# A nanobody against a mycobacterial thioesterase

How can a binder grip a surface that mixes greasy and polar side chains? On this thioesterase from Mycobacteriaceae, a helix sets F24, A27 and M31 among H20, S23 and the acidic E28. Nearby, P13 and M16 neighbour N15 and H17. Covering the nonpolar groups is useful, but polar groups cut off from water need new partners.

Target sequence: MSGYWKAVEVAIPVNMHPVHINSFVTAEIHMLARRAGETVADVRIGAPREPRGDFIAWSASYLPARQMIPA

Starting nanobody: EVKLVESGGGLVQPGGSLRLSCAASGSTFDIYIMGWYRQTPGKQRDLVADIFGETNIYYGDSVKGRFTISRDNTKNTVYLQMNSLKPEDTAVYYCYGIKSGGLMYWGQGTQVTVSS

Residues are numbered sequentially along each chain, not by an antibody scheme. All structures and binding outcomes here are computational estimates, and none has been measured. Each variant is made from, and compared with, the best design so far.

## Around the target's N15 and H20

Up, down or flat: predicted binding after M104→Q in CDR3? Up. Methionine rests against the target's P13 and N15, whereas glutamine hydrogen-bonds to N15. An amide probably suits this polar neighbour better, and Q104 is carried forward.

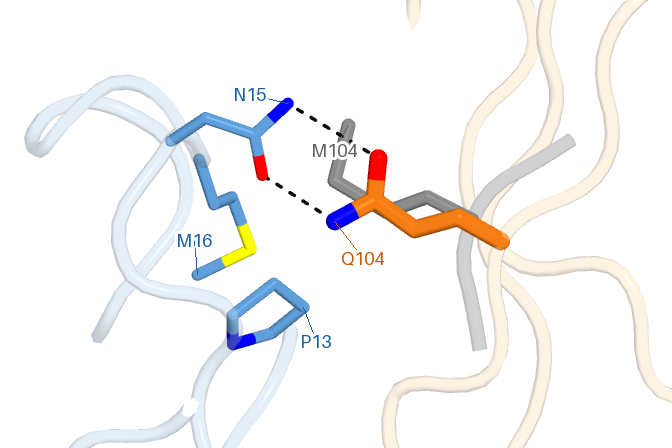
M104→Q beside target P13, N15 and M16, with the old side chain gray, the new one orange and target residues blue. These views use one predicted model apiece and draw its polar contacts as dashes; the text follows the consensus of the predictions, so the two can differ.

How does N56→E in CDR2 affect recognition of the target? Recognition is predicted to improve. Asparagine hydrogen-bonds to target S23. The longer glutamate keeps that bond, adds one to H20 and lies against it, which plausibly explains the gain. E56 is kept.

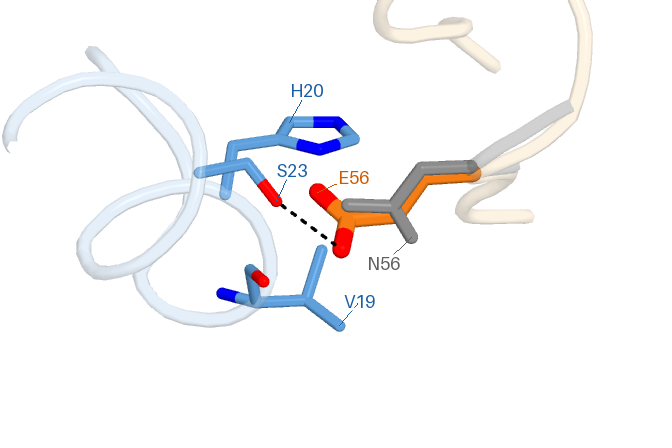
N56→E beside target V19, H20 and S23.

Assume D50→L is introduced in CDR2. Is binding predicted to drop? Yes, sharply. Aspartate hydrogen-bonds to target H20, which a leucine side chain cannot do. The variant has no reliable modelled pose, so the lost bond is only a likely cause. D50 stays.

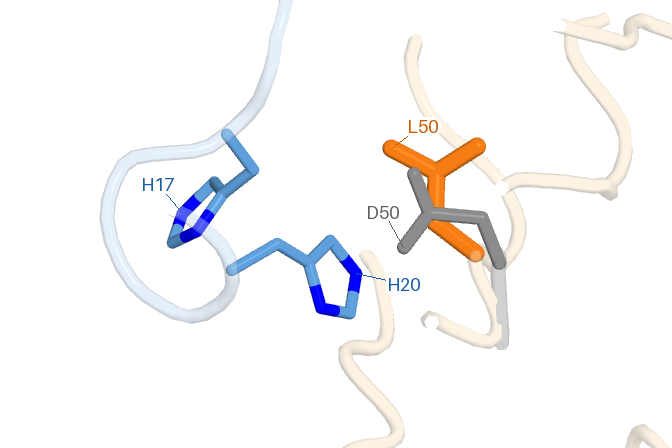
D50→L overlaid on the earlier design's pose, with target H17 and H20.

## CDR2 and the flanking loops

What would you expect from D50→G, Y58→N and S100→F together? Expect much weaker binding. Glycine gives up the bond to target H20, although N58 forms one. In CDR3, F100 trades a hydrogen bond to target E28 for packing on E28, M31, L32 and R35. The binder's Y37 also loses its bond to N15. Losing D50 is a plausible cause, but it is not isolated here.

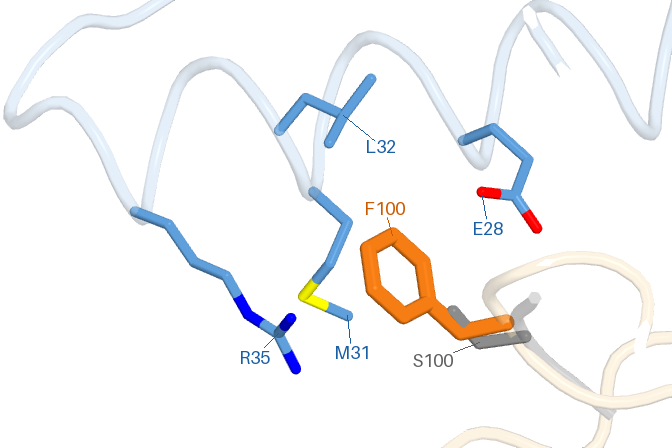
S100→F beside target E28, M31, L32 and R35.

Does a variant with F52→T, Y58→I and Q104→L bind better or worse? Far worse, by prediction. It removes aromatic rings from the target's H20, S23 and F24 (position 52) and H17 (position 58), along with the amide that bonds to N15. No trustworthy pose emerges to separate these effects.

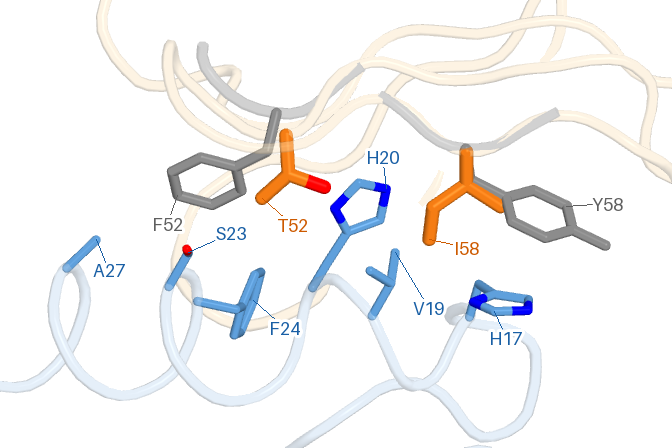
F52→T and Y58→I overlaid on the earlier design's pose, with target H17, V19, H20, S23, F24 and A27.

Is it correct that Y32→G, I51→L and Y58→I together outperform the best design so far? No, they are predicted to underperform badly. In CDR1, Y32 covers target F24, A27 and E28 and hydrogen-bonds to E28, while glycine makes no lasting contact. Position 51 still only grazes H20, and position 58 still meets H17. Losing Y32 is the most visible change, though the others may contribute.

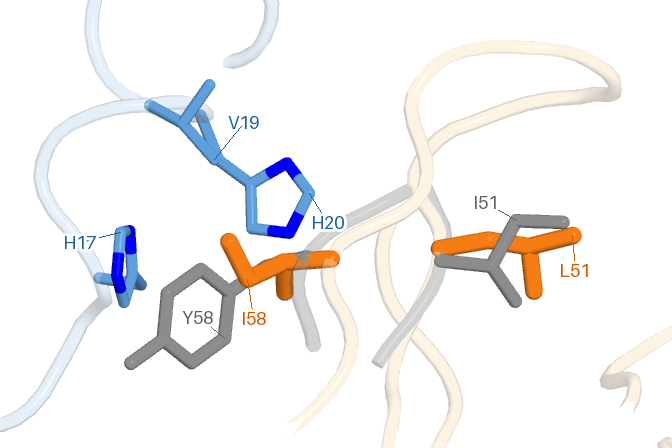
Y58→I and I51→L beside target H17, V19 and H20.

Up, down or flat: predicted binding after Y58→F? Flat. Both rings lie against target H17, so the hydroxyl appears to add little. Y58 remains.

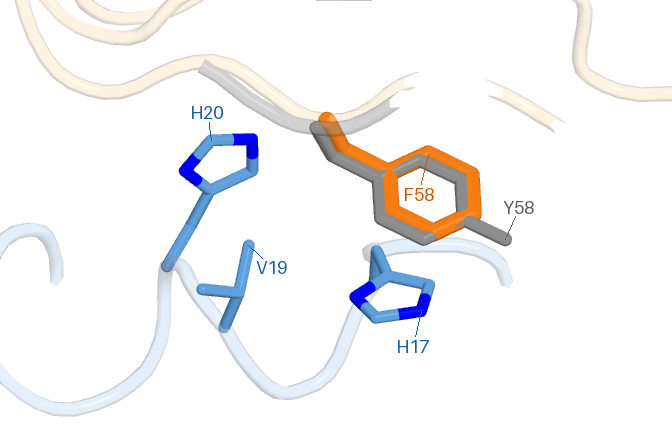
Y58→F beside target H17, V19 and H20.

## The target helix from H20 to R35

How do the binder replacements T28→N, Y32→R and I98→L affect recognition? The prediction is that it improves, and all three are carried forward. Arginine keeps tyrosine's packing on target F24, A27 and E28 and forms a salt bridge with E28, while the binder's S100 shifts from bonding E28 to touching M31. In CDR3, L98 holds P13 and F24 but leaves M16. Binder position 28 makes no stable contact either way. The salt bridge is an attractive explanation, but no replacement earns the credit alone.

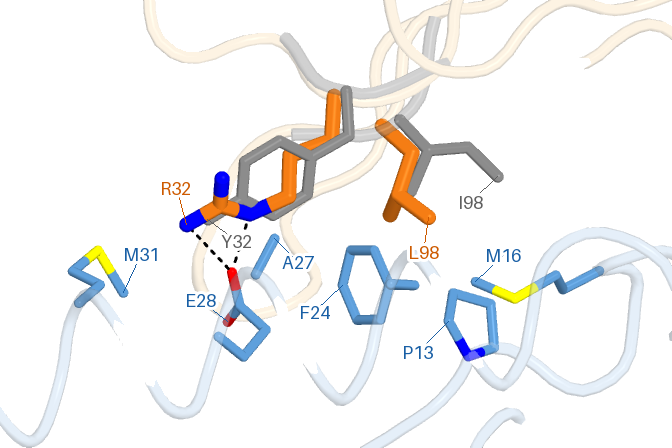
Y32→R and I98→L beside target P13, M16, F24, A27, E28 and M31.

Assume G101→D is introduced in CDR3. Is binding predicted to drop? No, it should stay about level. The backbone hydrogen bond to target E28 survives. Aspartate gains a salt bridge with R35 but sits near the like-charged E28, and the binder's Q104 loses its bond to N15. These effects may cancel, and G101 stays.

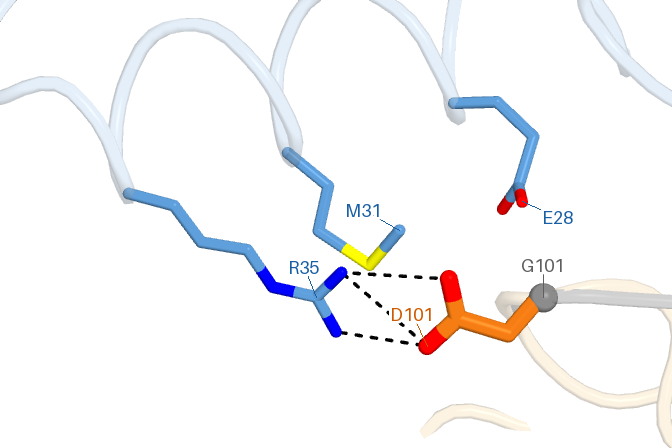
G101→D beside target E28, M31 and R35.

What would you expect from E56→S? Expect weaker binding. Glutamate bonds to both H20 and S23 on the target, whereas serine only brushes V19 and H20. Together with the asparagine comparison, this suggests that reach matters, perhaps along with charge. E56 stays.

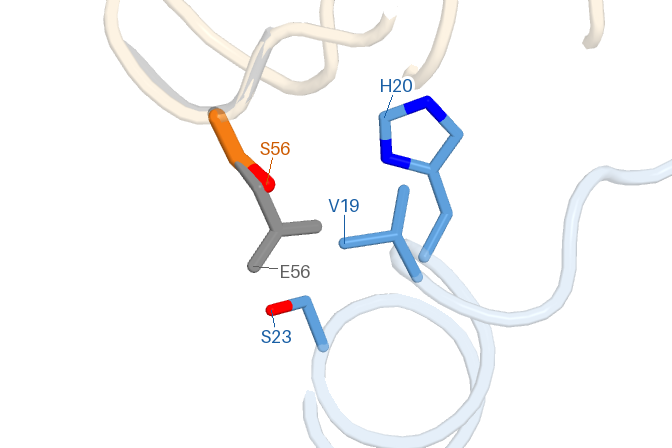
E56→S beside target V19, H20 and S23.

Is predicted binding better or worse with I51→W, F52→N and L98→V? Much worse, and the variant is dropped. N52 scarcely reaches target H20 and S23 and loses F24, while the binder's E56 loses its bond to H20. W51 remains marginal, and V98 keeps P13 and F24. The missing ring at 52 is the leading suspect, without being isolated.

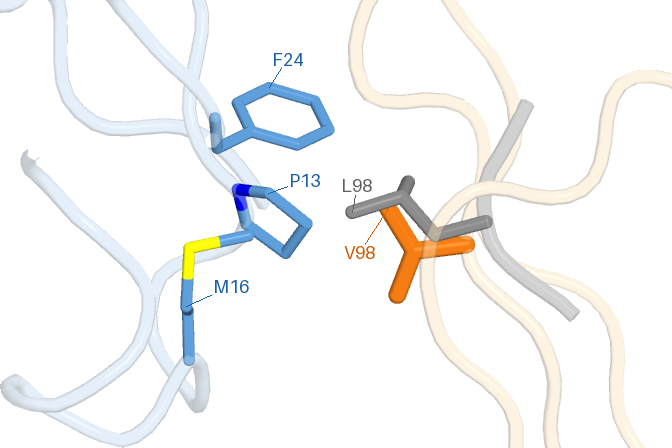
L98→V beside target P13, M16 and F24.

Is it correct that R32→V outperforms the best design so far? No, it is predicted to underperform. Valine touches target F24 but loses A27 and the salt bridge with E28. The binder's S100 regains its bond to E28, apparently without compensating. This position seems to need a long side chain with a polar tip, and R32 stays.

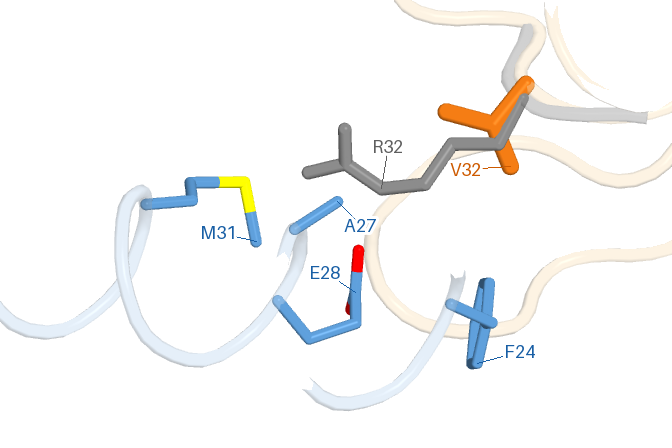
R32→V beside target F24, A27, E28 and M31.

Up, down or flat: predicted binding after G101→A? Flat, so glycine remains. The backbone still bonds to target E28, although the binder's Q104 again loses its bond to N15. A contact made through the backbone may explain why both alanine and aspartate are tolerated.

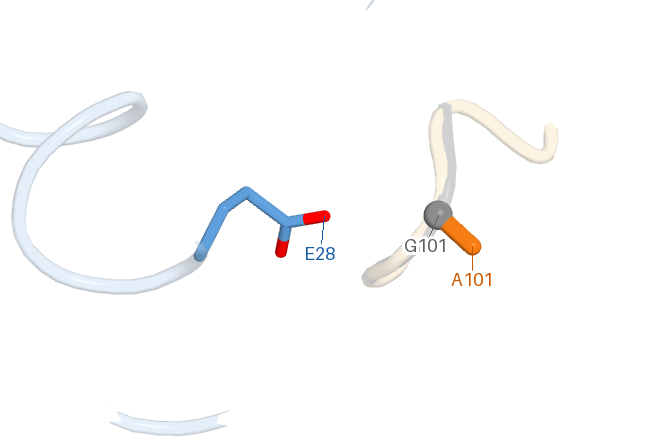
G101→A beside target E28.

## The target's M16 loop and the adjoining helix

How do I51→L, Y58→E and L98→M affect recognition? It is predicted to suffer greatly, and none is kept. L51 stays peripheral, E58 touches target H17 and V19, and M98 adds M16 to P13 and F24. Elsewhere, the binder loses R32's packing on E28, D50's packing on H20 and Y37's bond to N15. The interface may be loosening, but the contacts do not show which replacement is responsible.

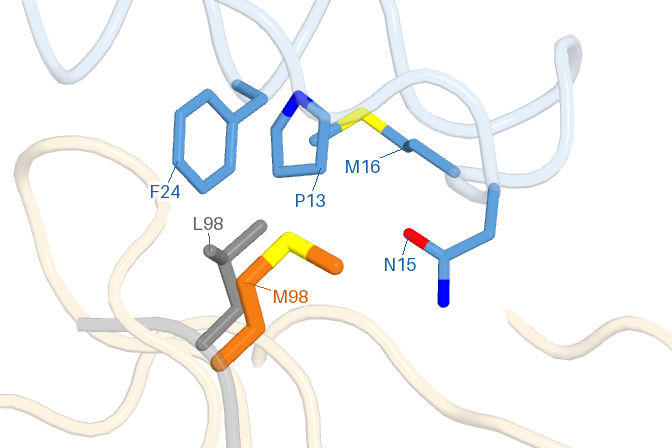
L98→M beside target P13, N15, M16 and F24.

Assume F52→L, E56→S and Q104→E are introduced. Is binding predicted to drop? Yes, steeply, with no dependable pose. The variant removes the ring on target F24, shortens a partner of H20 and S23, and charges the partner of N15. E56→S alone costs less, so the other replacements probably add to the loss.

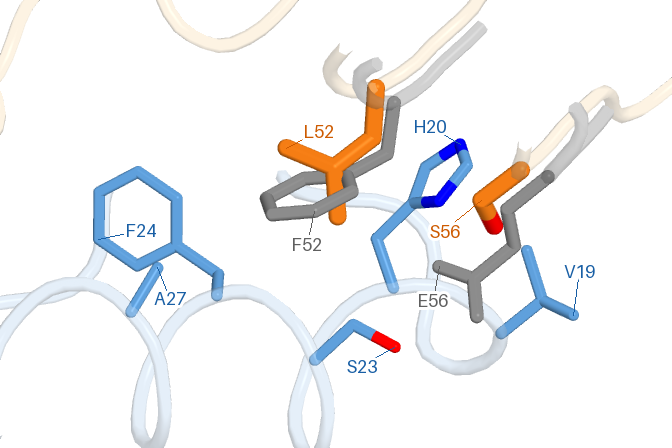
F52→L and E56→S beside target V19, H20, S23, F24 and A27.

What would you expect from I33→N in CDR1? Expect far weaker binding. Isoleucine nestles against target M16 and H20, and with asparagine the complex cannot be modelled with confidence. A polar amide probably suits this snug spot poorly, so I33 stays.

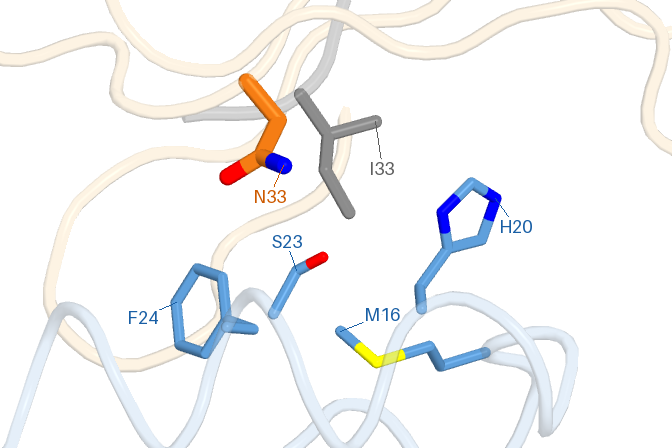
I33→N beside target M16, H20, S23 and F24.

Does a variant with D50→S, I51→S and Y58→F bind better or worse? Far worse, as modelled. S50 still hydrogen-bonds to target H20 but no longer packs against it, S51 remains marginal, and F58 touches H17 and V19. Since Y58→F alone made little difference earlier, suspicion falls on the serines. Position 50 may need aspartate's charge, or I51 may support the loop's shape.

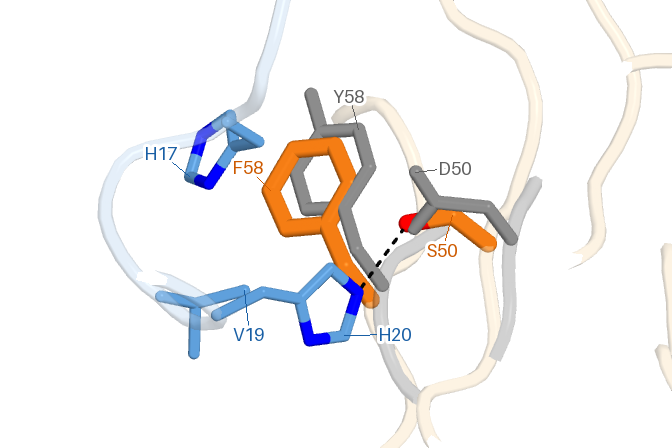
Y58→F and D50→S beside target H17, V19 and H20.

## The target's M31 and H17

Is it correct that S100→R outperforms the best design so far? No, predicted performance is on par. Both side chains touch target M31. Arginine also approaches the like-charged R35, and the binder's R32 loses its packing on E28, with little net effect. S100 stays.

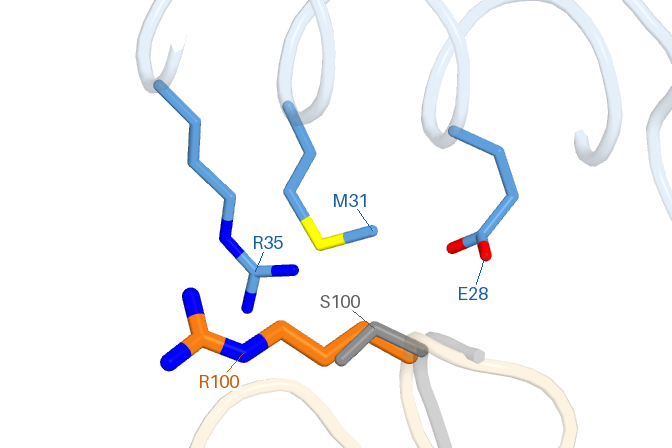
S100→R beside target E28, M31 and R35.

Up, down or flat: predicted binding after Y58→F, now with R32 and L98 in place? Flat. Either ring rests on target H17, again suggesting that the hydroxyl is dispensable. Y58 is retained.

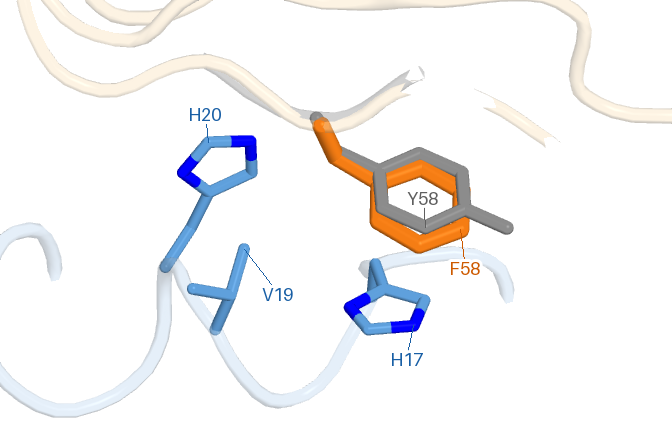
Y58→F beside target H17, V19 and H20.

## The whole interface

The best design overall carries T28→N, Y32→R, N56→E, I98→L and M104→Q. It is predicted to bind far better than the starting nanobody, and its interface is modelled with confidence.

Final nanobody: EVKLVESGGGLVQPGGSLRLSCAASGSNFDIRIMGWYRQTPGKQRDLVADIFGETEIYYGDSVKGRFTISRDNTKNTVYLQMNSLKPEDTAVYYCYGLKSGGLQYWGQGTQVTVSS

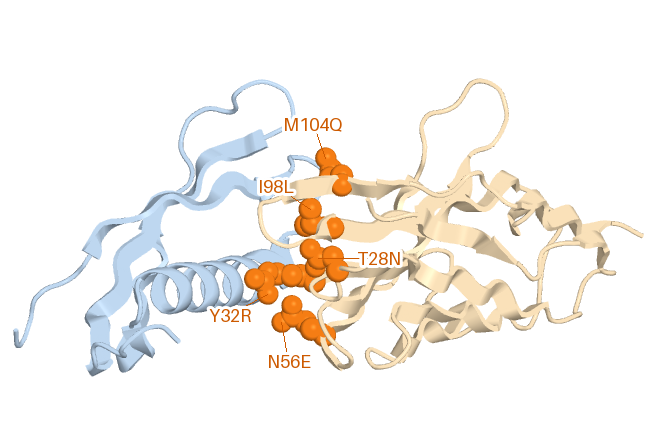
The final complex, with the target pale blue, the binder pale orange and side chains that differ from the start as orange spheres.

The predictions favor a binder that surrounds target H20 with both polar and nonpolar partners: D50 and the long acidic E56 for hydrogen bonds, and I33 and F52 for packing. They also favor a long, polar-tipped residue at 32, such as arginine, to cover target F24 and pair with E28. In CDR3, the preferred design puts an aliphatic side chain at 98 against P13 and F24, and glutamine at 104 beside N15. Either tyrosine or phenylalanine at 58 suits H17, while binder positions 100 and 101 tolerate some variation.

The changes to avoid are a polar side chain at 33, leucine at 50 and short side chains at 32 or 56. Every variant lacking D50, F52 or a ring at 58 is predicted to bind much more weakly, although the evidence for 52 and 58 comes only from combined replacements.